The target is a T9SS type A sorting domain-containing protein from Myroides sp. WP-1, possibly just one domain of it. The binder is an antibody Fv, numbered sequentially along each chain.

Target sequence: MCLAYDLSGNYIGLKNCDAPLSSRSFAMDQFEADSDEEPTRELTLEEMKDFIKVYPNPTDGIFNVVFEEEIHGKIYKVEVFNPNGGLIRSKDLLPGESSTTFNISGYPVGIYILKFTLYTSDFININLIKK

Starting binder: VH: DVQLQESGPSLVKPSQTLSLTCSVTGDSISRLPWSWIRKFPGNRLEYMGYVNSDGDAYYNPSLKSRISITRDTSKNQYYLDLNSVTTEDTATYYCANYILQYWGQGTLVTVSA VL: DIVLTQSPATLSVTPGNSVSLSCRASQSVRKLLHWYQQKSHESPRLLIKYASTRASGIPSRFSGSGSGTDFTLSINSVETEDFGMYFCQQLYSSVFTFGGGTKLEIK

Here is the predicted structure of the unmutated complex.
Amino acid sequence: MCLAYDLSGNYIGLKNCDAPLSSRSFAMDQFEADSDEEPTRELTLEEMKDFIKVYPNPTDGIFNVVFEEEIHGKIYKVEVFNPNGGLIRSKDLLPGESSTTFNISGYPVGIYILKFTLYTSDFININLIKK
Amino acid sequence: DVQLQESGPSLVKPSQTLSLTCSVTGDSISRLPWSWIRKFPGNRLEYMGYVNSDGDAYYNPSLKSRISITRDTSKNQYYLDLNSVTTEDTATYYCANYILQYWGQGTLVTVSA
Amino acid sequence: DIVLTQSPATLSVTPGNSVSLSCRASQSVRKLLHWYQQKSHESPRLLIKYASTRASGIPSRFSGSGSGTDFTLSINSVETEDFGMYFCQQLYSSVFTFGGGTKLEIK
Repeated sequence: MCLAYDLSGNYIGLKNCDAPLSSRSFAMDQFEADSDEEPTRELTLEEMKDFIKVYPNPTDGIFNVVFEEEIHGKIYKVEVFNPNGGLIRSKDLLPGESSTTFNISGYPVGIYILKFTLYTSDFININLIKK
Repeated sequence: DVQLQESGPSLVKPSQTLSLTCSVTGDSISRLPWSWIRKFPGNRLEYMGYVNSDGDAYYNPSLKSRISITRDTSKNQYYLDLNSVTTEDTATYYCANYILQYWGQGTLVTVSA
Repeated sequence: DIVLTQSPATLSVTPGNSVSLSCRASQSVRKLLHWYQQKSHESPRLLIKYASTRASGIPSRFSGSGSGTDFTLSINSVETEDFGMYFCQQLYSSVFTFGGGTKLEIK
């Protein structure tokens, strides 16, 4: 018997331990808050993306990634992919890390993909222009 | 849905190694870090450590000389080994994901002669 | 290690009334604090993540607030199923730590 959790991580009971392995997606209601109260719901992936700041973009090779408070502790890994889809940089993040820096100065000009992996296994992509 | 289940012996003698297995379903253990936690009699919880997505392990310094956390991605399992146990290691042992959102059922391990 | 001090140690309440549980950290953990409920013979159940976000499926009578060093779990109109242990846990440092717990019991 295994403890079972829904896509948001809530306990939902005991079940057999033979469930198939699969990726989990972040389940969301569309919501726009315009109050001072802190939201008690999960953020959408699109909302989370707004709290990831990458600068400078375009970059000459050195750039910063800063996570605003709304997503602190939610991003587990940042990966940089070259224009051909090859992985060139990877950093695991501690929950308390609110920023990190990359250096791709030795790499060709082009559009790179920053992939941010969440502790839910969902991910967010941000394009980075290297000049 | 993510599910975790601990397995292993419920009784271990002092000075021996406590060895537990966590079986994970509903997600691949190779993509995310996975944790071990224990709860002592008297309701004190202690974070023990985790194994990272690349297979490296990180430990609570209070346990570092005695603890090993490893994994087998082909079985989707990760493991706890705690060496040289004493009666003070009697606790309920839990596996969980790194940020402690998903927990196993827990297994009581008693250390006694 | 970051020490989390929970108060009170025991809180007696009549069902239908509201309560607040305190967790204080020895240094700032920003909003990287979770709240758990644990009933006898069960695993911890995540209630509130990141100080104020209810975990999915958690009733709206549970709410969390605070940042930095001072955190509160509030339970409006306590129900009989709510009795048990409550723990806070920080995930700011590389070594996660837990509070000593608050026992919520029927008055």

The site spans strands and loops. At the start, the heavy chain meets target Y76, P95 and Y119, while the light chain reaches target E42, H72 to K74, P95 and G96. Every structure and outcome here is a computed prediction, plausible but untested by experiment. Each mutant is compared with the parent, the best design so far.

The first mutant swaps light-chain T to I at position 53 and L to F at position 91. T53 grazes target T40 to E42, and L91 rests against target P95. Predicted binding is greatly improved, and this becomes the parent. The pose shifts, I53 settles against T40, and F91 keeps P95. Isoleucine may suit threonine's methyl group, and aromatic rings stack well on proline, but neither swap can claim the credit alone.

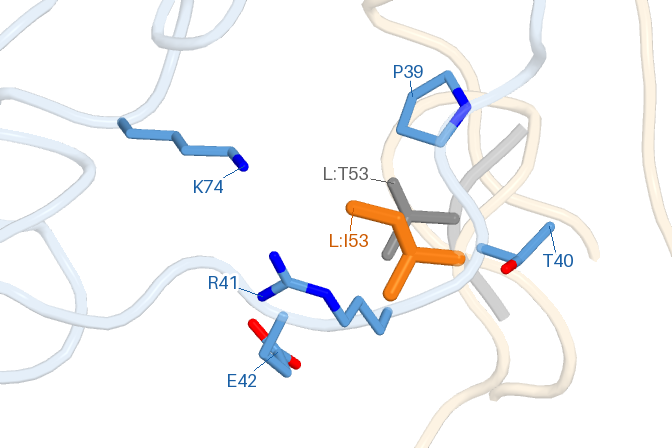
Light-chain T to I at position 53, with the old side chain gray, the new one orange, and target P39 to E42 and K74 blue. These views use one predicted model apiece and draw its polar contacts as dashes; the text goes by what most predictions agree on, which may be fewer bonds.

Next come heavy-chain D to E at position 27 and I to W at position 99. D27 brushes target S121, and I99 lies against target Y119. The pair is expected to hurt badly. No reliable pose emerges, perhaps because tryptophan is too bulky beside Y119.

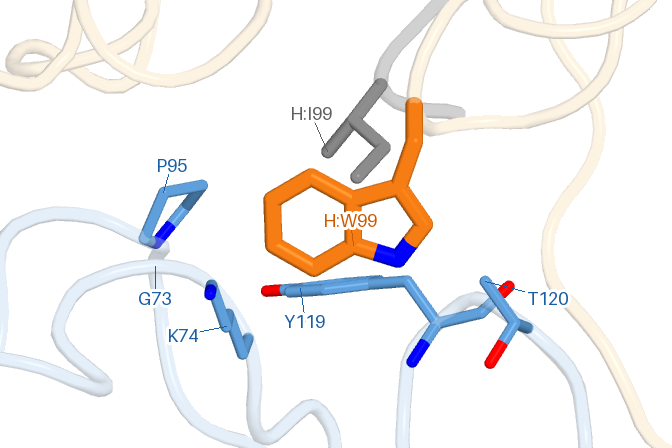
Heavy-chain I to W at position 99, near target P95, Y119 and T120.

Heavy-chain Y to H at position 102 is paired with light-chain K to L at position 31. Y102 just reaches target T120, and K31 skims target E38 and E69. Predicted binding is reduced. In a shifted pose, H102 has no lasting contact and L31 leans on E69. Removing a positive charge near two glutamates may be the cost.

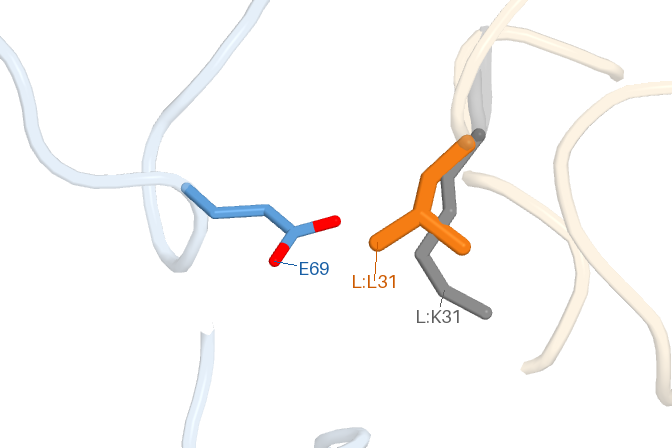
Light-chain K to L at position 31, beside target E69.

Now take heavy-chain Y to I at position 98 with light-chain I to H at position 53. Y98 spans target P95 and Y119, and I53 sits against target T40. Predicted binding falls sharply. The pose moves, and although H53 keeps T40, I98 reaches only Y119. Light-chain S52 also loses its hydrogen bond to target P39. A ring at 98 may be needed to cover both partners.

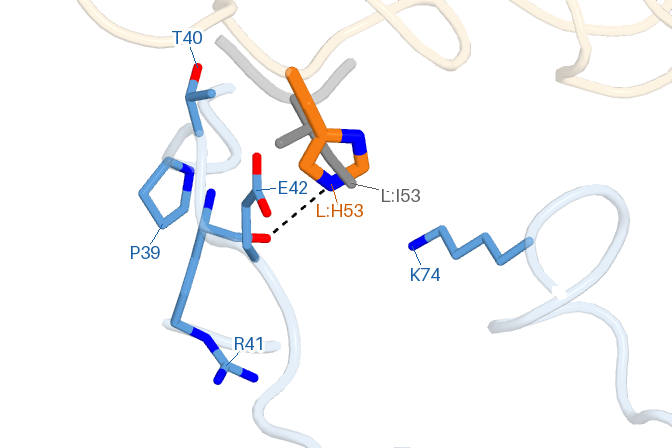
Light-chain I to H at position 53, with target P39 to E42.

Another mutant combines heavy-chain P to T at position 33 with light-chain I to T at position 53. P33 nestles against target Y76 and Y119, while I53 touches target T40. This is expected to hurt severely, and the model cannot place the binder with confidence. Both swaps make a nonpolar contact more polar, and losing proline may also loosen CDR-H1.

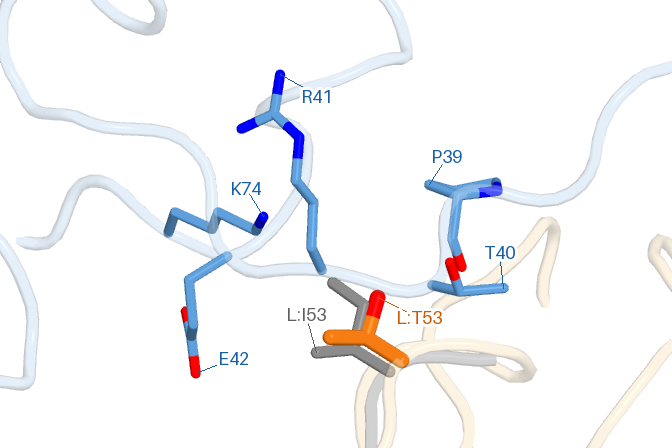
Light-chain I to T at position 53, with target P39 to E42.

Consider light-chain R to Y at position 30 and K to Y at position 49. R30 lies along target H72, and the framework residue K49 forms a salt bridge with target E42. Predicted binding is greatly reduced, with no dependable pose. Tyrosine cannot replace that charge pair, which is one likely cause.

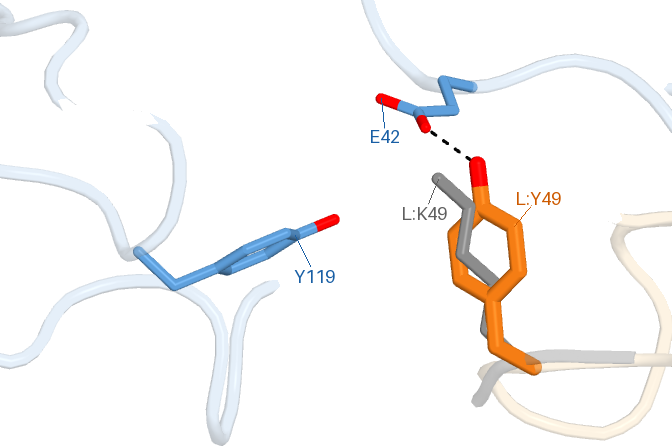
Light-chain K to Y at position 49, with target E42 and Y119.

Heavy-chain D to N at position 27 comes with light-chain Y to E at position 50. D27 is marginal at target S121, whereas Y50 covers target G73 and K74 and hydrogen-bonds to the G73 backbone. The swaps are expected to hurt a great deal, and the pose becomes uncertain. Glutamate might attract K74, but it lacks the flat ring that probably suits this stretch.

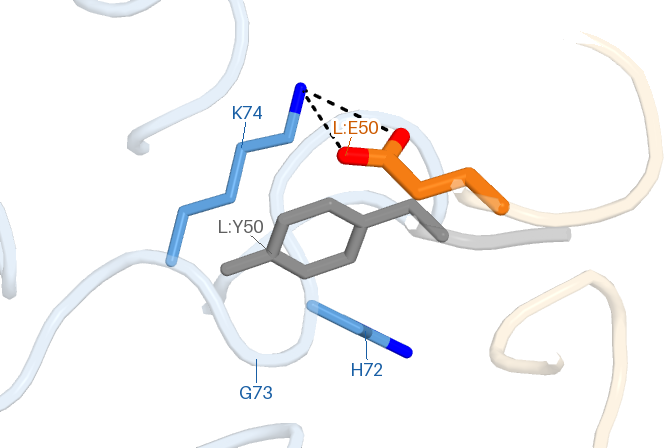
Light-chain Y to E at position 50, facing target H72, G73 and K74.

The next swaps are light-chain Y to W at position 50 and S to R at position 52. The old residues hydrogen-bond to the target backbone, at G73 and P39 respectively. Predicted binding is much reduced. W50 contacts target K74 and Y119, R52 only skirts target S35, D36, E38 and T40, and both hydrogen bonds are gone. Heavy-chain P33 and Y98 lose Y119 as well, suggesting that the added bulk disturbs the central packing.

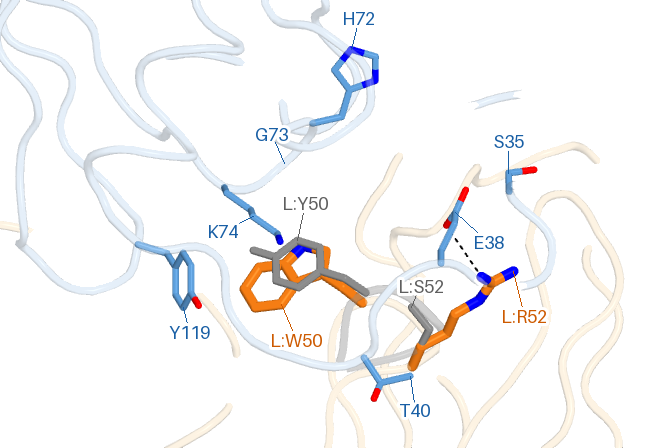
Light-chain Y to W at position 50 and S to R at position 52, with target E38, T40, G73, K74 and Y119.

On the heavy chain, take N to E at position 52 and Y to Q at position 102. N52 lightly touches target Y76 and D92, and Y102 grazes target T120. Predicted binding drops steeply, and no trustworthy pose is found. Repulsion is plausible, since heavy-chain D54 already puts a negative charge near D92.

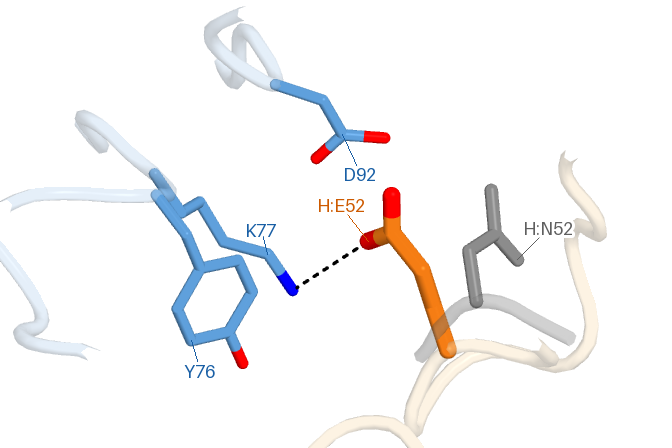
Heavy-chain N to E at position 52, near target Y76, K77 and D92.

Heavy-chain L to Q at position 32 joins light-chain I to D at position 53. L32 rests on target Y119 and S121, and I53 on target T40. These are expected to hurt strongly. In an altered pose, Q32 hydrogen-bonds to target Y76 and Y119, and D53 stays at T40. The new bonds may not repay the lost nonpolar packing, and aspartate adds negative charge beside an acidic loop.

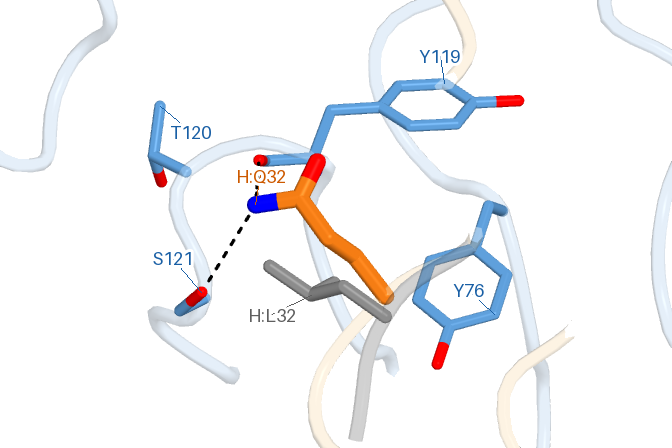
Heavy-chain L to Q at position 32, with target Y76, Y119 and S121.

Now come heavy-chain I to P at position 99 and light-chain F to R at position 91, where the old residues contact target Y119 and P95 respectively. Predicted binding is heavily reduced, leaving no convincing pose. Proline may distort CDR-H3, and arginine brings a charge into a nonpolar cluster.

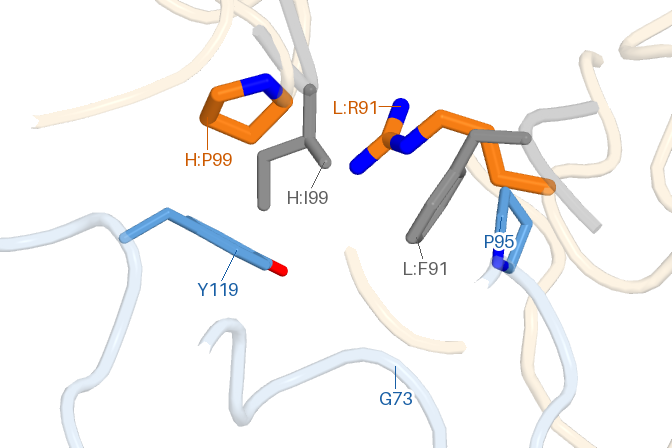
Heavy-chain I to P at position 99 and light-chain F to R at position 91, with target G73, P95 and Y119.

Heavy-chain Y to V at position 98 accompanies light-chain F to Y at position 96. Both old rings touch target P95, and Y98 also meets target Y119. The mutant is expected to hurt binding greatly, and its placement is unresolved. Valine, like isoleucine earlier, probably covers too little, though the added hydroxyl at 96 could also interfere.

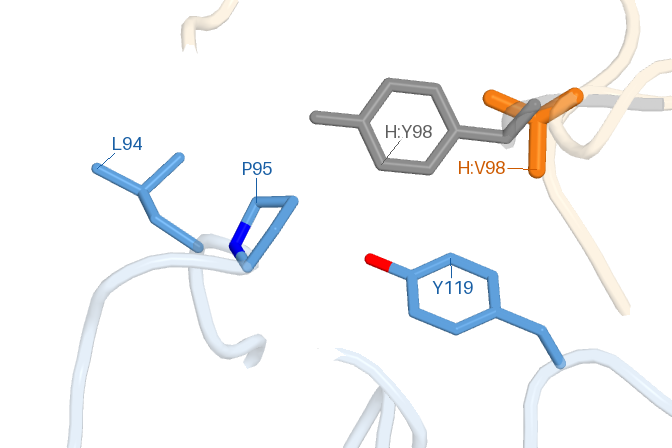
Heavy-chain Y to V at position 98, with target L94, P95 and Y119.

Then take heavy-chain Y to F at position 102 and light-chain R to H at position 30. Y102 brushes target T120, and R30 contacts target H72. Predicted binding is essentially unchanged, and the parent stays. Neither new residue holds a consistent contact, so the tyrosine hydroxyl and the arginine both seem dispensable in this parent.

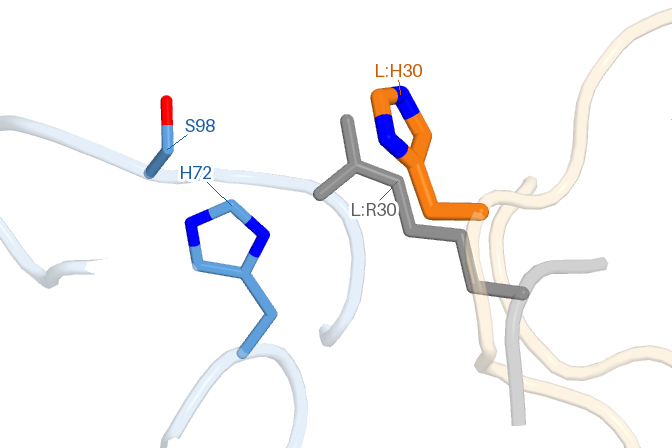
Light-chain R to H at position 30, near target H72 and S98.

Heavy-chain Q to L at position 101 is combined with light-chain S to T at position 52. Q101 just reaches target T120, and S52 hydrogen-bonds to the backbone of target P39. Predicted binding is improved, making this the parent. The pose shifts, with L101 grazing target Y5, S8, G9 and T120, and T52 skimming target E38 to T40 without the hydrogen bond. Such light contacts do not explain the gain.

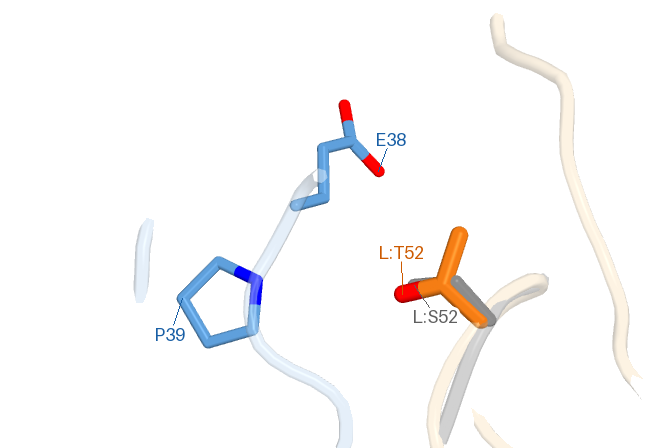
Light-chain S to T at position 52, beside target E38 and P39.

This mutant is the best overall, with predicted binding far above the start and a confidently modelled interface. It carries heavy-chain L101 and light-chain T52, I53 and F91.

Final binder: VH: DVQLQESGPSLVKPSQTLSLTCSVTGDSISRLPWSWIRKFPGNRLEYMGYVNSDGDAYYNPSLKSRISITRDTSKNQYYLDLNSVTTEDTATYYCANYILLYWGQGTLVTVSA VL: DIVLTQSPATLSVTPGNSVSLSCRASQSVRKLLHWYQQKSHESPRLLIKYATIRASGIPSRFSGSGSGTDFTLSINSVETEDFGMYFCQQFYSSVFTFGGGTKLEIK

In this model the heavy-chain framework also lies along the target's N-terminal region. V2 and W103 hydrogen-bond to target Y5, and D1 forms a salt bridge with target K15.

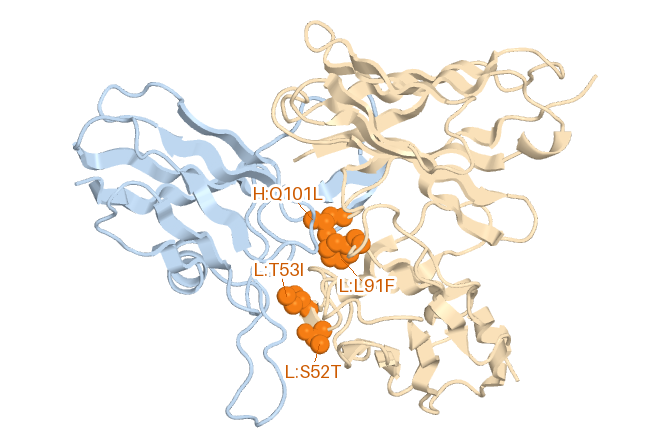
The final complex, with the target pale blue, the binder pale orange, and side chains that differ from the start as orange spheres.

What does this target want? With the caution that every swap comes paired, the predictions favor a nonpolar core: rings at heavy-chain 98 and light-chain 91 and 96 around target P95, and leucine, proline and isoleucine at heavy-chain 32, 33 and 99 against target Y119. On the light chain, they favor lysine at 49 for target E42, tyrosine at 50 for target G73 and K74, a small residue at 52, and isoleucine at 53 for target T40. They disfavor extra bulk or polarity in the core, loss of its rings, and new negative charge near target D92 or the acidic loop from E38 to E42.